# Reshaping a minibinder against a DMP19 domain protein

A methionine stood out on this target: its flexible, oily side chain met three of the binder's four helices, at a site otherwise rich in acidic residues. The target was a DNA mimic protein DMP19 C-terminal domain-containing protein, and the design was a 65-residue minibinder. All the structures and binding effects I describe were computed, and would need experiments to confirm them.

The target: MNKLQEELQQLLPLDQFDSMSGEEVVGSVAMDLYRAEFATIRECGPELPQVLRDTILIIDLDTELSMSGITGFLENLSGRFLGETTEAMQRIGNDADAEILKNIQHMLSESGVTPEQLRENVNALSEQDVTTTLNTHGQQIHEVLQRVELEAGNLSMQSDNEEVFELLYQYVDTNKDRLKQELEHLLSNSI

The starting binder: MIEQRVERFVRKEPPPAFYFVVRILFGSDGSISNRDIWRKYREFRKNHNIREVAKPVLLEIFKSL

Folding the sequences together gives this model.
Amino acid sequence: MNKLQEELQQLLPLDQFDSMSGEEVVGSVAMDLYRAEFATIRECGPELPQVLRDTILIIDLDTELSMSGITGFLENLSGRFLGETTEAMQRIGNDADAEILKNIQHMLSESGVTPEQLRENVNALSEQDVTTTLNTHGQQIHEVLQRVELEAGNLSMQSDNEEVFELLYQYVDTNKDRLKQELEHLLSNSI
Amino acid sequence: MIEQRVERFVRKEPPPAFYFVVRILFGSDGSISNRDIWRKYREFRKNHNIREVAKPVLLEIFKSL
Repeated sequence: MNKLQEELQQLLPLDQFDSMSGEEVVGSVAMDLYRAEFATIRECGPELPQVLRDTILIIDLDTELSMSGITGFLENLSGRFLGETTEAMQRIGNDADAEILKNIQHMLSESGVTPEQLRENVNALSEQDVTTTLNTHGQQIHEVLQRVELEAGNLSMQSDNEEVFELLYQYVDTNKDRLKQELEHLLSNSI
Repeated sequence: MIEQRVERFVRKEPPPAFYFVVRILFGSDGSISNRDIWRKYREFRKNHNIREVAKPVLLEIFKSL
């Protein structure tokens, strides 16, 4: 059993899975995902079942927006997955937020700003630095991020509207059997 | 100094800090399920800015260390 398989078994025990609603699956993932013992799951996008990956991406976006806004999302490891997060929004049926995220990708691409560069700039800060976006990234990137923040202000996730999570719960419910089968295949022993 | 440490921690690792606070705020009874903590948190989100609550809680925790 590799590290990813061990983490998946702990996060979503298959023996309890059949009795869980989509909301219970999402809630269990959200409440435990960010514990240190699940770091591999957070890093391993391509190896995860699509439904679980989409769930993680949407929880991650919601969390980052809540704490630090779209700039925080882009500056952190989550920013590497902006494109996948956009696709996840489309798959759950939130076309409006997906379009906003596509516009943000376009703004970054036109300006030559990458999530990798944003993350490198943040990582270059000393451990004790508390500083502004302007001082972290410089004037040109700061101005791009200001425009990105205006566009992100239109995201439904930034209101007290829970519709994105209602769509996510329905998406997980609809695909629960597929998710279980894929988890069973991933968790089968490899000798 | 402590306030600066909290701000830097939240900036660099917002999801771990965030869900640590969510568990403290909504899961203080050890018998409460992840589903129930999640539901309480989402209900709270409807009328409150969780960031404004999460940062002061982290600050108080760091002060007790």

That methionine was Met67. A second one, the target's Met31, lay against binder helices 2 and 3. Each variant was built on the current lead, the best design up to that point, and compared with it.

## K46E

The binder's Lys46, on helix 3, rested against target Glu162. The predicted verdict on K46E: a large loss. No reliable bound structure emerged, but I suspected repulsion between the new carboxylate and that acidic neighbour.

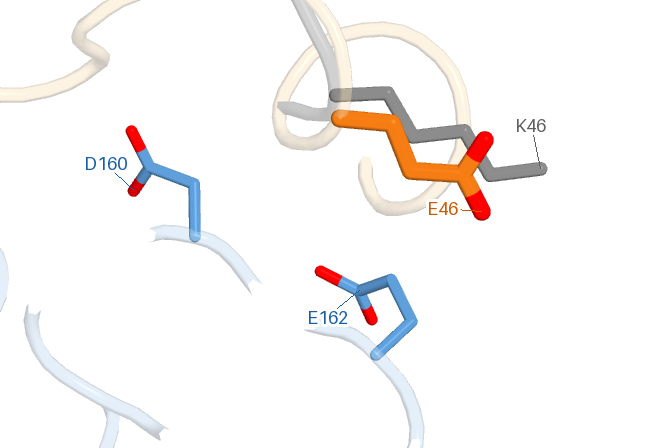
K46E beside target Asp160 and Glu162, with the old side chain gray, the new one orange and target residues blue. These views use one predicted model apiece and draw its polar contacts as dashes; the text counts only contacts that most of the models share.

## R42F

One turn away, Arg42 formed salt bridges with target Asp62 and Glu162 and leaned on Phe165. The R42F variant's modelled interaction lost a great deal of strength against the current lead. The binder could not be placed with confidence, plausibly because a phenyl ring left both acids without their partner.

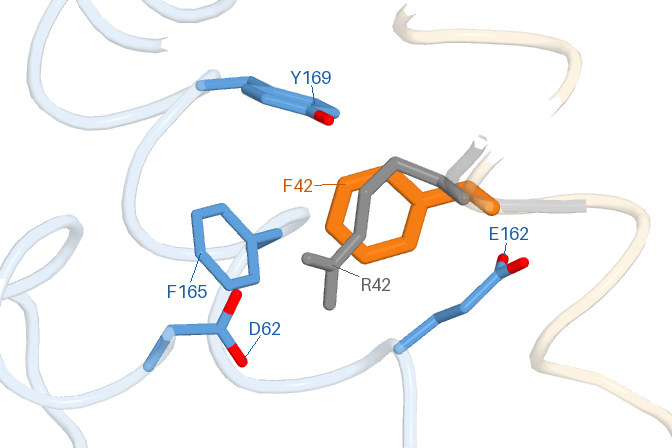
R42F among target Asp62, Glu162, Phe165 and Tyr169.

## R8Y+K12R

On helix 1, Arg8 paired with target Glu127, while Lys12 only grazed Asn76, Arg119, Val122 and Leu125. My read of the prediction for R8Y+K12R: probably a gain in affinity. Tyr8 lay along target Ser126, Glu127 and Val130, and Arg12 hydrogen-bonded to the backbone of Val122 and Leu125. Either the ring's broad face or arginine's extra donors could have helped. Both mutations were carried forward.

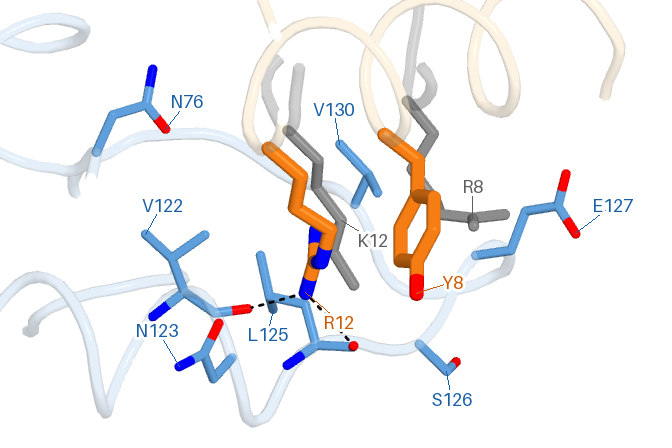
R8Y+K12R with target Val122, Leu125, Ser126, Glu127 and Val130.

## Q4D+R45H

Gln4, on helix 1, hardly reached the target around Val130; Arg45, on helix 3, bonded to target Asp62 and Ser66. My guess from the modelling was that Q4D+R45H weakened binding. Asp4 touched Val130, and His45 kept the Ser66 hydrogen bond but lost the salt bridge. That loss may have mattered, as may the added acid.

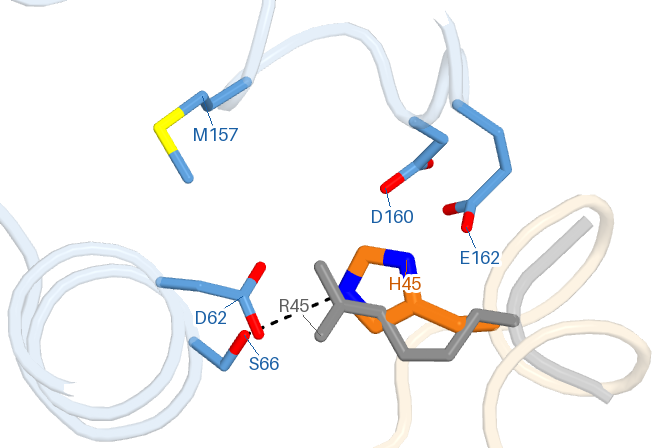
R45H near target Asp62 and Ser66.

## E7K+I50A

Glu7, on helix 1, skimmed target Val130, and Ile50, on helix 4, skimmed Ser66. According to the prediction, E7K+I50A bound worse than the current lead. Lys7 settled against Val130 and the Ala50 backbone hydrogen-bonded to Ser66, so the contacts did not explain the decline.

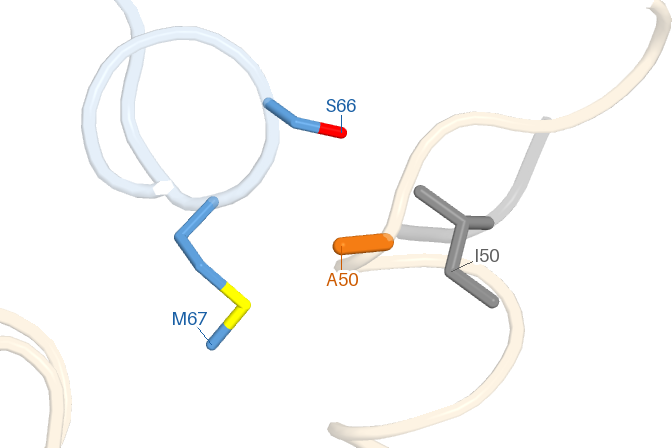
I50A beside target Ser66 and Met67.

## P16E

Pro16, on helix 2, sat against target Tyr34. Introducing P16E was predicted to leave binding intact. Glu16 touched the same ring, suggesting that this contact did not require proline. The current lead stayed.

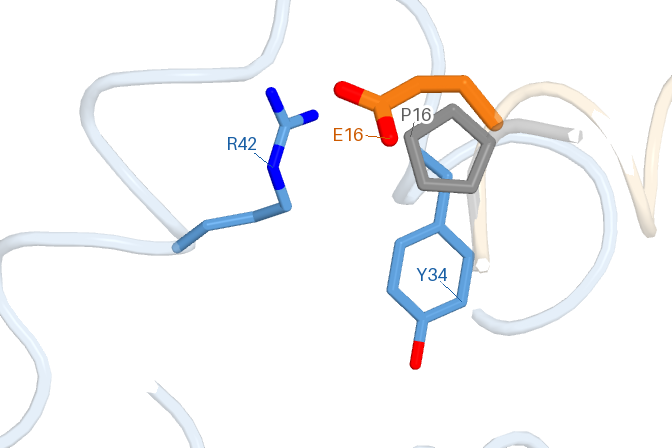
P16E with target Tyr34 and Arg42.

## P15G+K46R

Pro15, on helix 2, contacted target Tyr34, Thr63 and Glu64, and Lys46 met Glu162. The computed verdict on P15G+K46R: a gain. Both new residues made only glancing contact, but binder Tyr8 reached target Leu125, and the Arg11 backbone bonded to target Asn76. Perhaps glycine let the neighbouring helix settle differently. The pair joined the current lead.

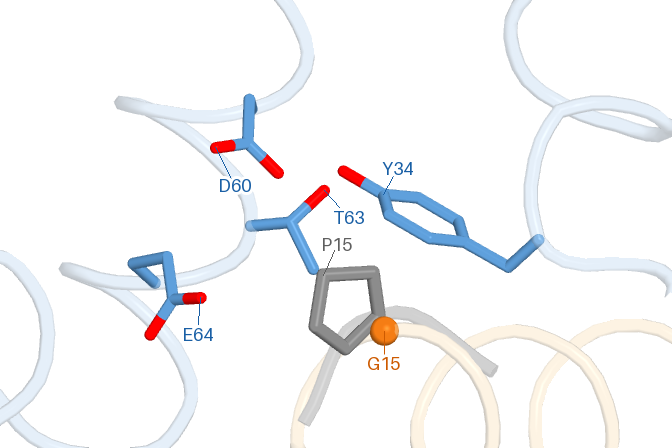
P15G near target Tyr34, Thr63 and Glu64.

## F18L

Phe18, on helix 2, pressed against target Tyr34, Thr63 and Met67. The F18L variant's predicted interaction gained strength over the current lead. Leu18 retained Thr63 and Met67 while giving up Tyr34, so the ring may have been too bulky here. This mutation was kept.

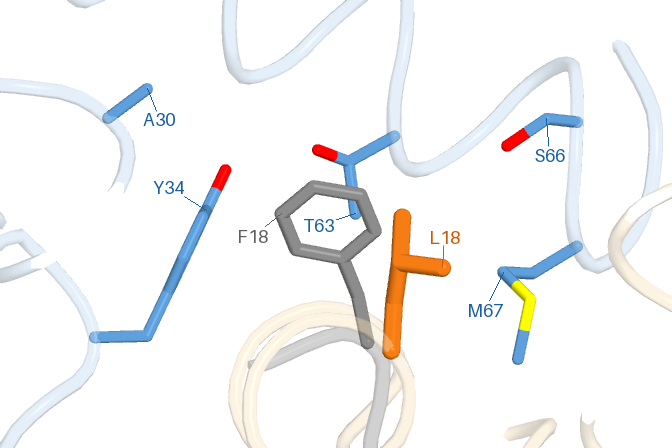
F18L among target Tyr34, Thr63 and Met67.

## Q4A+R51A

Gln4 remained peripheral, whereas Arg51, on helix 4, touched target Met67 and hydrogen-bonded to its backbone. My read of the modelled Q4A+R51A: probably no real difference, and neither was kept. Ala4 made little contact, and Ala51 still touched Met67, suggesting that the hydrogen bond was dispensable.

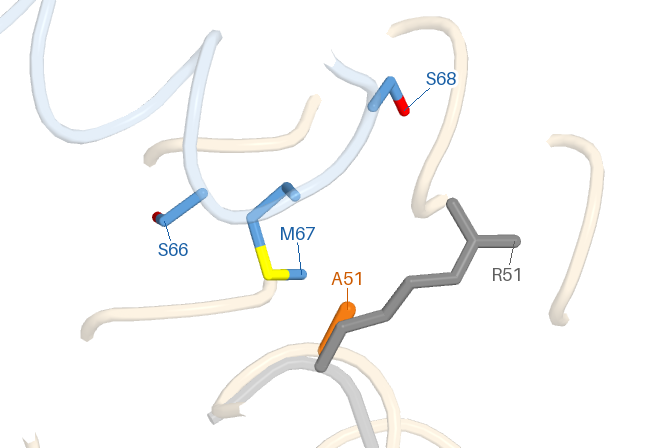
R51A beside target Ser66, Met67 and Ser68.

## R45K+R51A

The binder's Arg45 paired with target Asp62, and Arg51 held Met67. My guess from the computation was that R45K+R51A left binding unchanged. Lys45 preserved the salt bridge and bonded to target Ser66, while Ala51 stayed against Met67. Lysine seemed an adequate substitute, but the current lead stood.

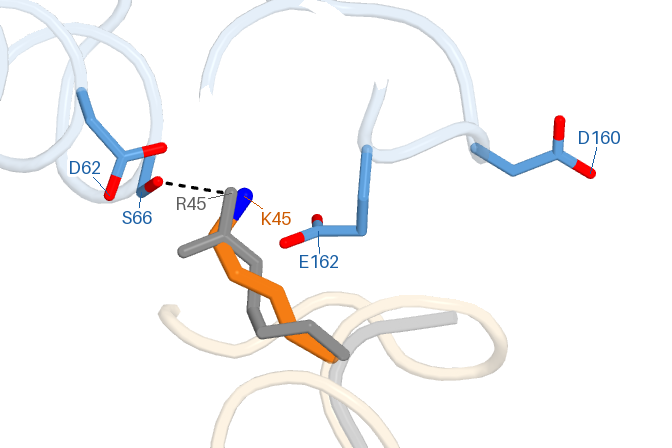
R45K with target Asp62 and Ser66.

## R35L

Arg35, on helix 3, made a salt bridge with target Glu24. According to the prediction, R35L bound much like the current lead, which stayed. Leu35 lay against target Glu23 and Glu24. The ion pair apparently added little, as often happens when water competes for the charges.

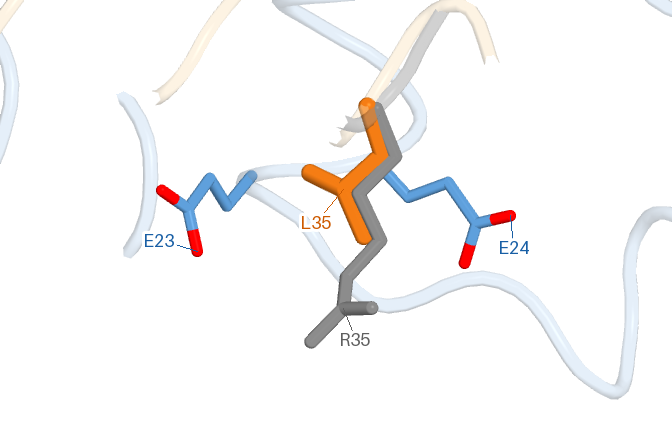
R35L beside target Glu23 and Glu24.

## R46K

The binder's Arg46 rested on target Glu162, and this mutation restored the original lysine. Introducing R46K was expected to leave binding intact. Lys46 made the same contact, which pointed to Gly15 as the source of the earlier paired gain. Arg46 remained in the current lead.

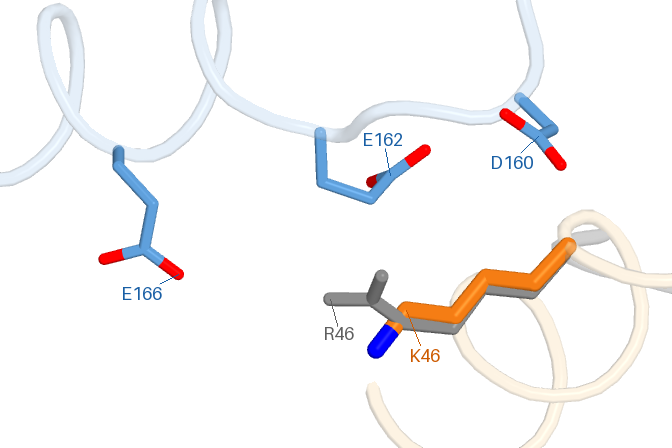
R46K near target Asp160, Glu162 and Glu166.

## R35L+N49S

Arg35 paired with target Glu24, while Asn49, in a binder loop, had no lasting target contact. The predicted verdict on R35L+N49S: neutral, so neither was adopted. Leu35 again met Glu23 and Glu24, and Ser49 stayed free, probably too remote to matter.

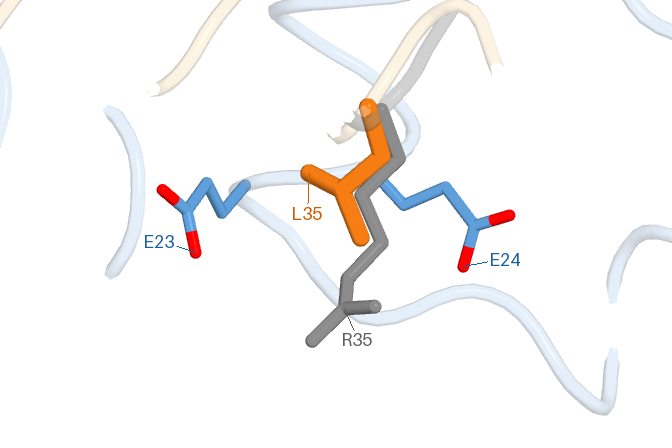
R35L with target Glu23 and Glu24.

## R39K+R46Q

On helix 3, Arg39 formed a salt bridge with target Glu23, and Arg46 touched Glu162. The R39K+R46Q variant's computed interaction kept the strength of the current lead without displacing it. Lys39 nearly lost Glu23, while Gln46 still met Glu162. Neither that bridge nor a positive charge at position 46 seemed essential.

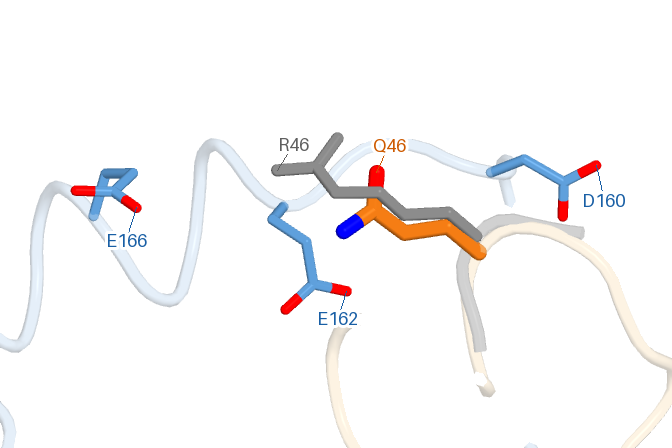
R46Q near target Asp160, Glu162 and Glu166.

## Q4N+Y19F

Gln4 brushed target Glu127 and Gln128; Tyr19, on helix 2, nestled against Ala30, Met31 and Tyr34. My read of the prediction for Q4N+Y19F: probably no real difference, leaving the current lead in place. Asn4 stayed marginal and Phe19 kept the same partners, so the ring likely mattered more than its hydroxyl.

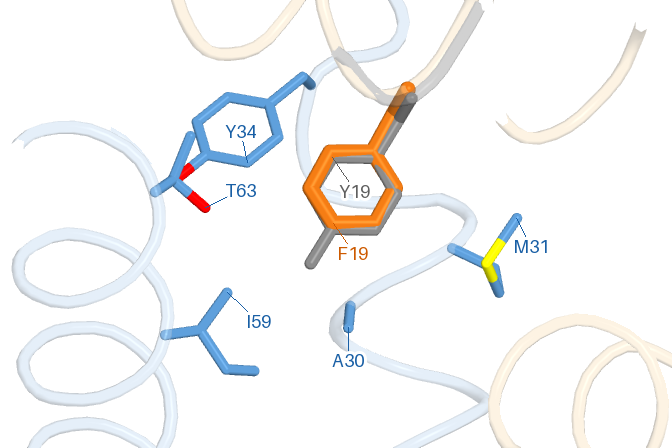
Y19F against target Ala30, Met31 and Tyr34.

## L18S+R35N

The binder's Leu18 touched target Thr63 and Met67, and Arg35 paired with Glu24. My guess from the model was that L18S+R35N left binding unchanged, and neither went forward. Ser18 kept only Met67; Asn35 touched Glu24 without a salt bridge. This suggested that F18L had helped by removing bulk.

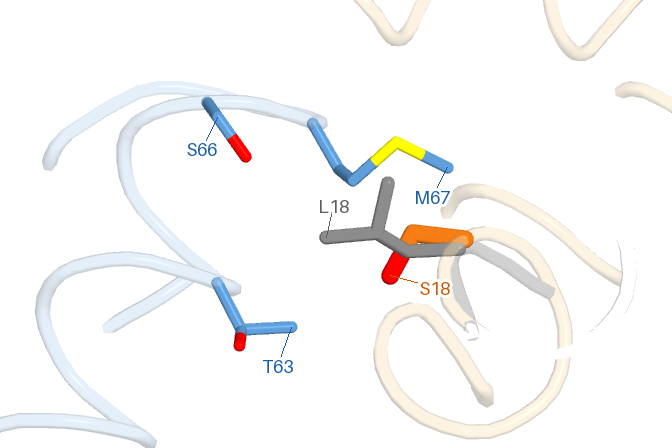
L18S beside target Thr63, Ser66 and Met67.

## R45K

Here binder Arg45, the partner of target Asp62, changed alone. According to the prediction, R45K bound no differently from the current lead, which was retained. Lys45 again engaged Asp62 and Ser66, so either positive side chain appeared to serve.

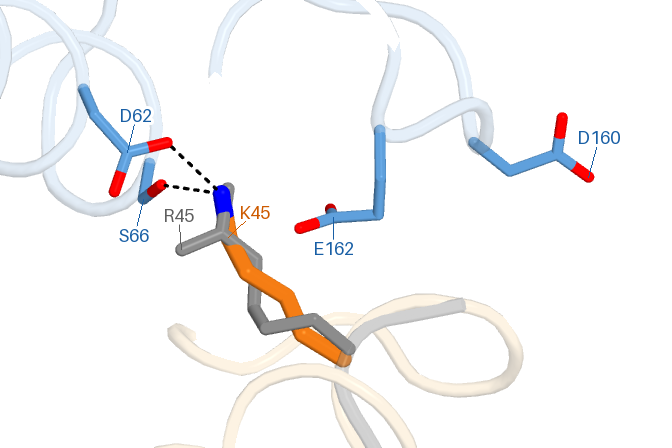
R45K near target Asp62, Ser66 and Glu162.

## P14R

Pro14, early in helix 2, lay against target Glu64 and Met67. Introducing P14R was predicted to lower binding. Arg14 gained salt bridges with target Glu64 and Glu75 and hydrogen bonds to Ser68 and Gly72. However, binder Tyr8, Val10 and Arg11 lost their respective contacts with target Leu125, Met67 and Asn76. Accommodating the long side chain may have displaced helix 1.

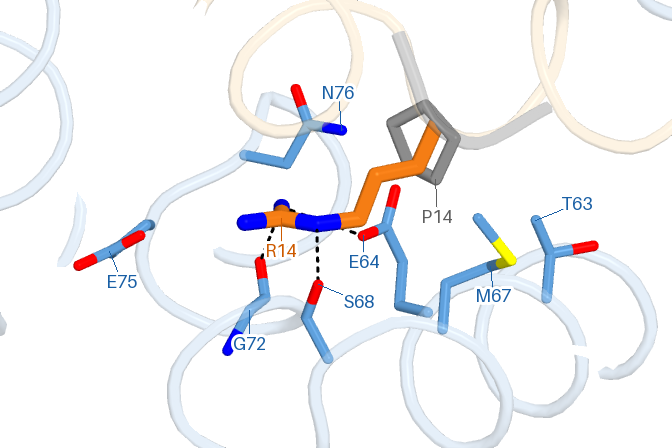
P14R among target Glu64, Met67, Ser68, Gly72 and Glu75.

## R8Y+K12R+P15G+F18L+K46R

The best design carried these five mutations and was predicted to bind far better than the start, with a confidently modelled interface.

Its sequence: MIEQRVEYFVRREPGPALYFVVRILFGSDGSISNRDIWRKYREFRRNHNIREVAKPVLLEIFKSL

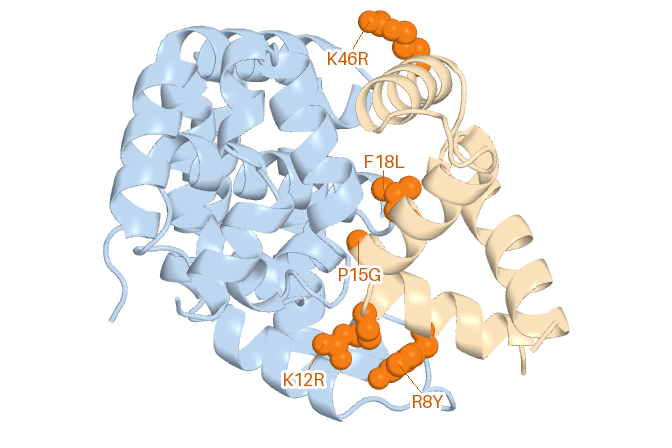
The whole final complex, with the target pale blue, the binder pale orange and side chains that differ from the start as orange spheres.

So what did this target want? The predictions favored arginine at binder position 42, facing target Asp62 and Glu162, and arginine or lysine at 45. On helix 1 they favored Tyr8 and Arg12 as a pair, and on helix 2, proline at 14, glycine at 15 and something smaller than phenylalanine at 18. Either tyrosine or phenylalanine served at 19, against target Met31. The binder's Arg11 and Trp38 were also well connected, though never varied.

Binder positions 16, 35, 39, 49 and 51 tolerated the substitutions tried. The predictions argued most strongly against glutamate at 46 and phenylalanine at 42. They also disfavored the pairs Q4D+R45H and E7K+I50A, and arginine at 14, whose new bonds came with lost contacts nearby.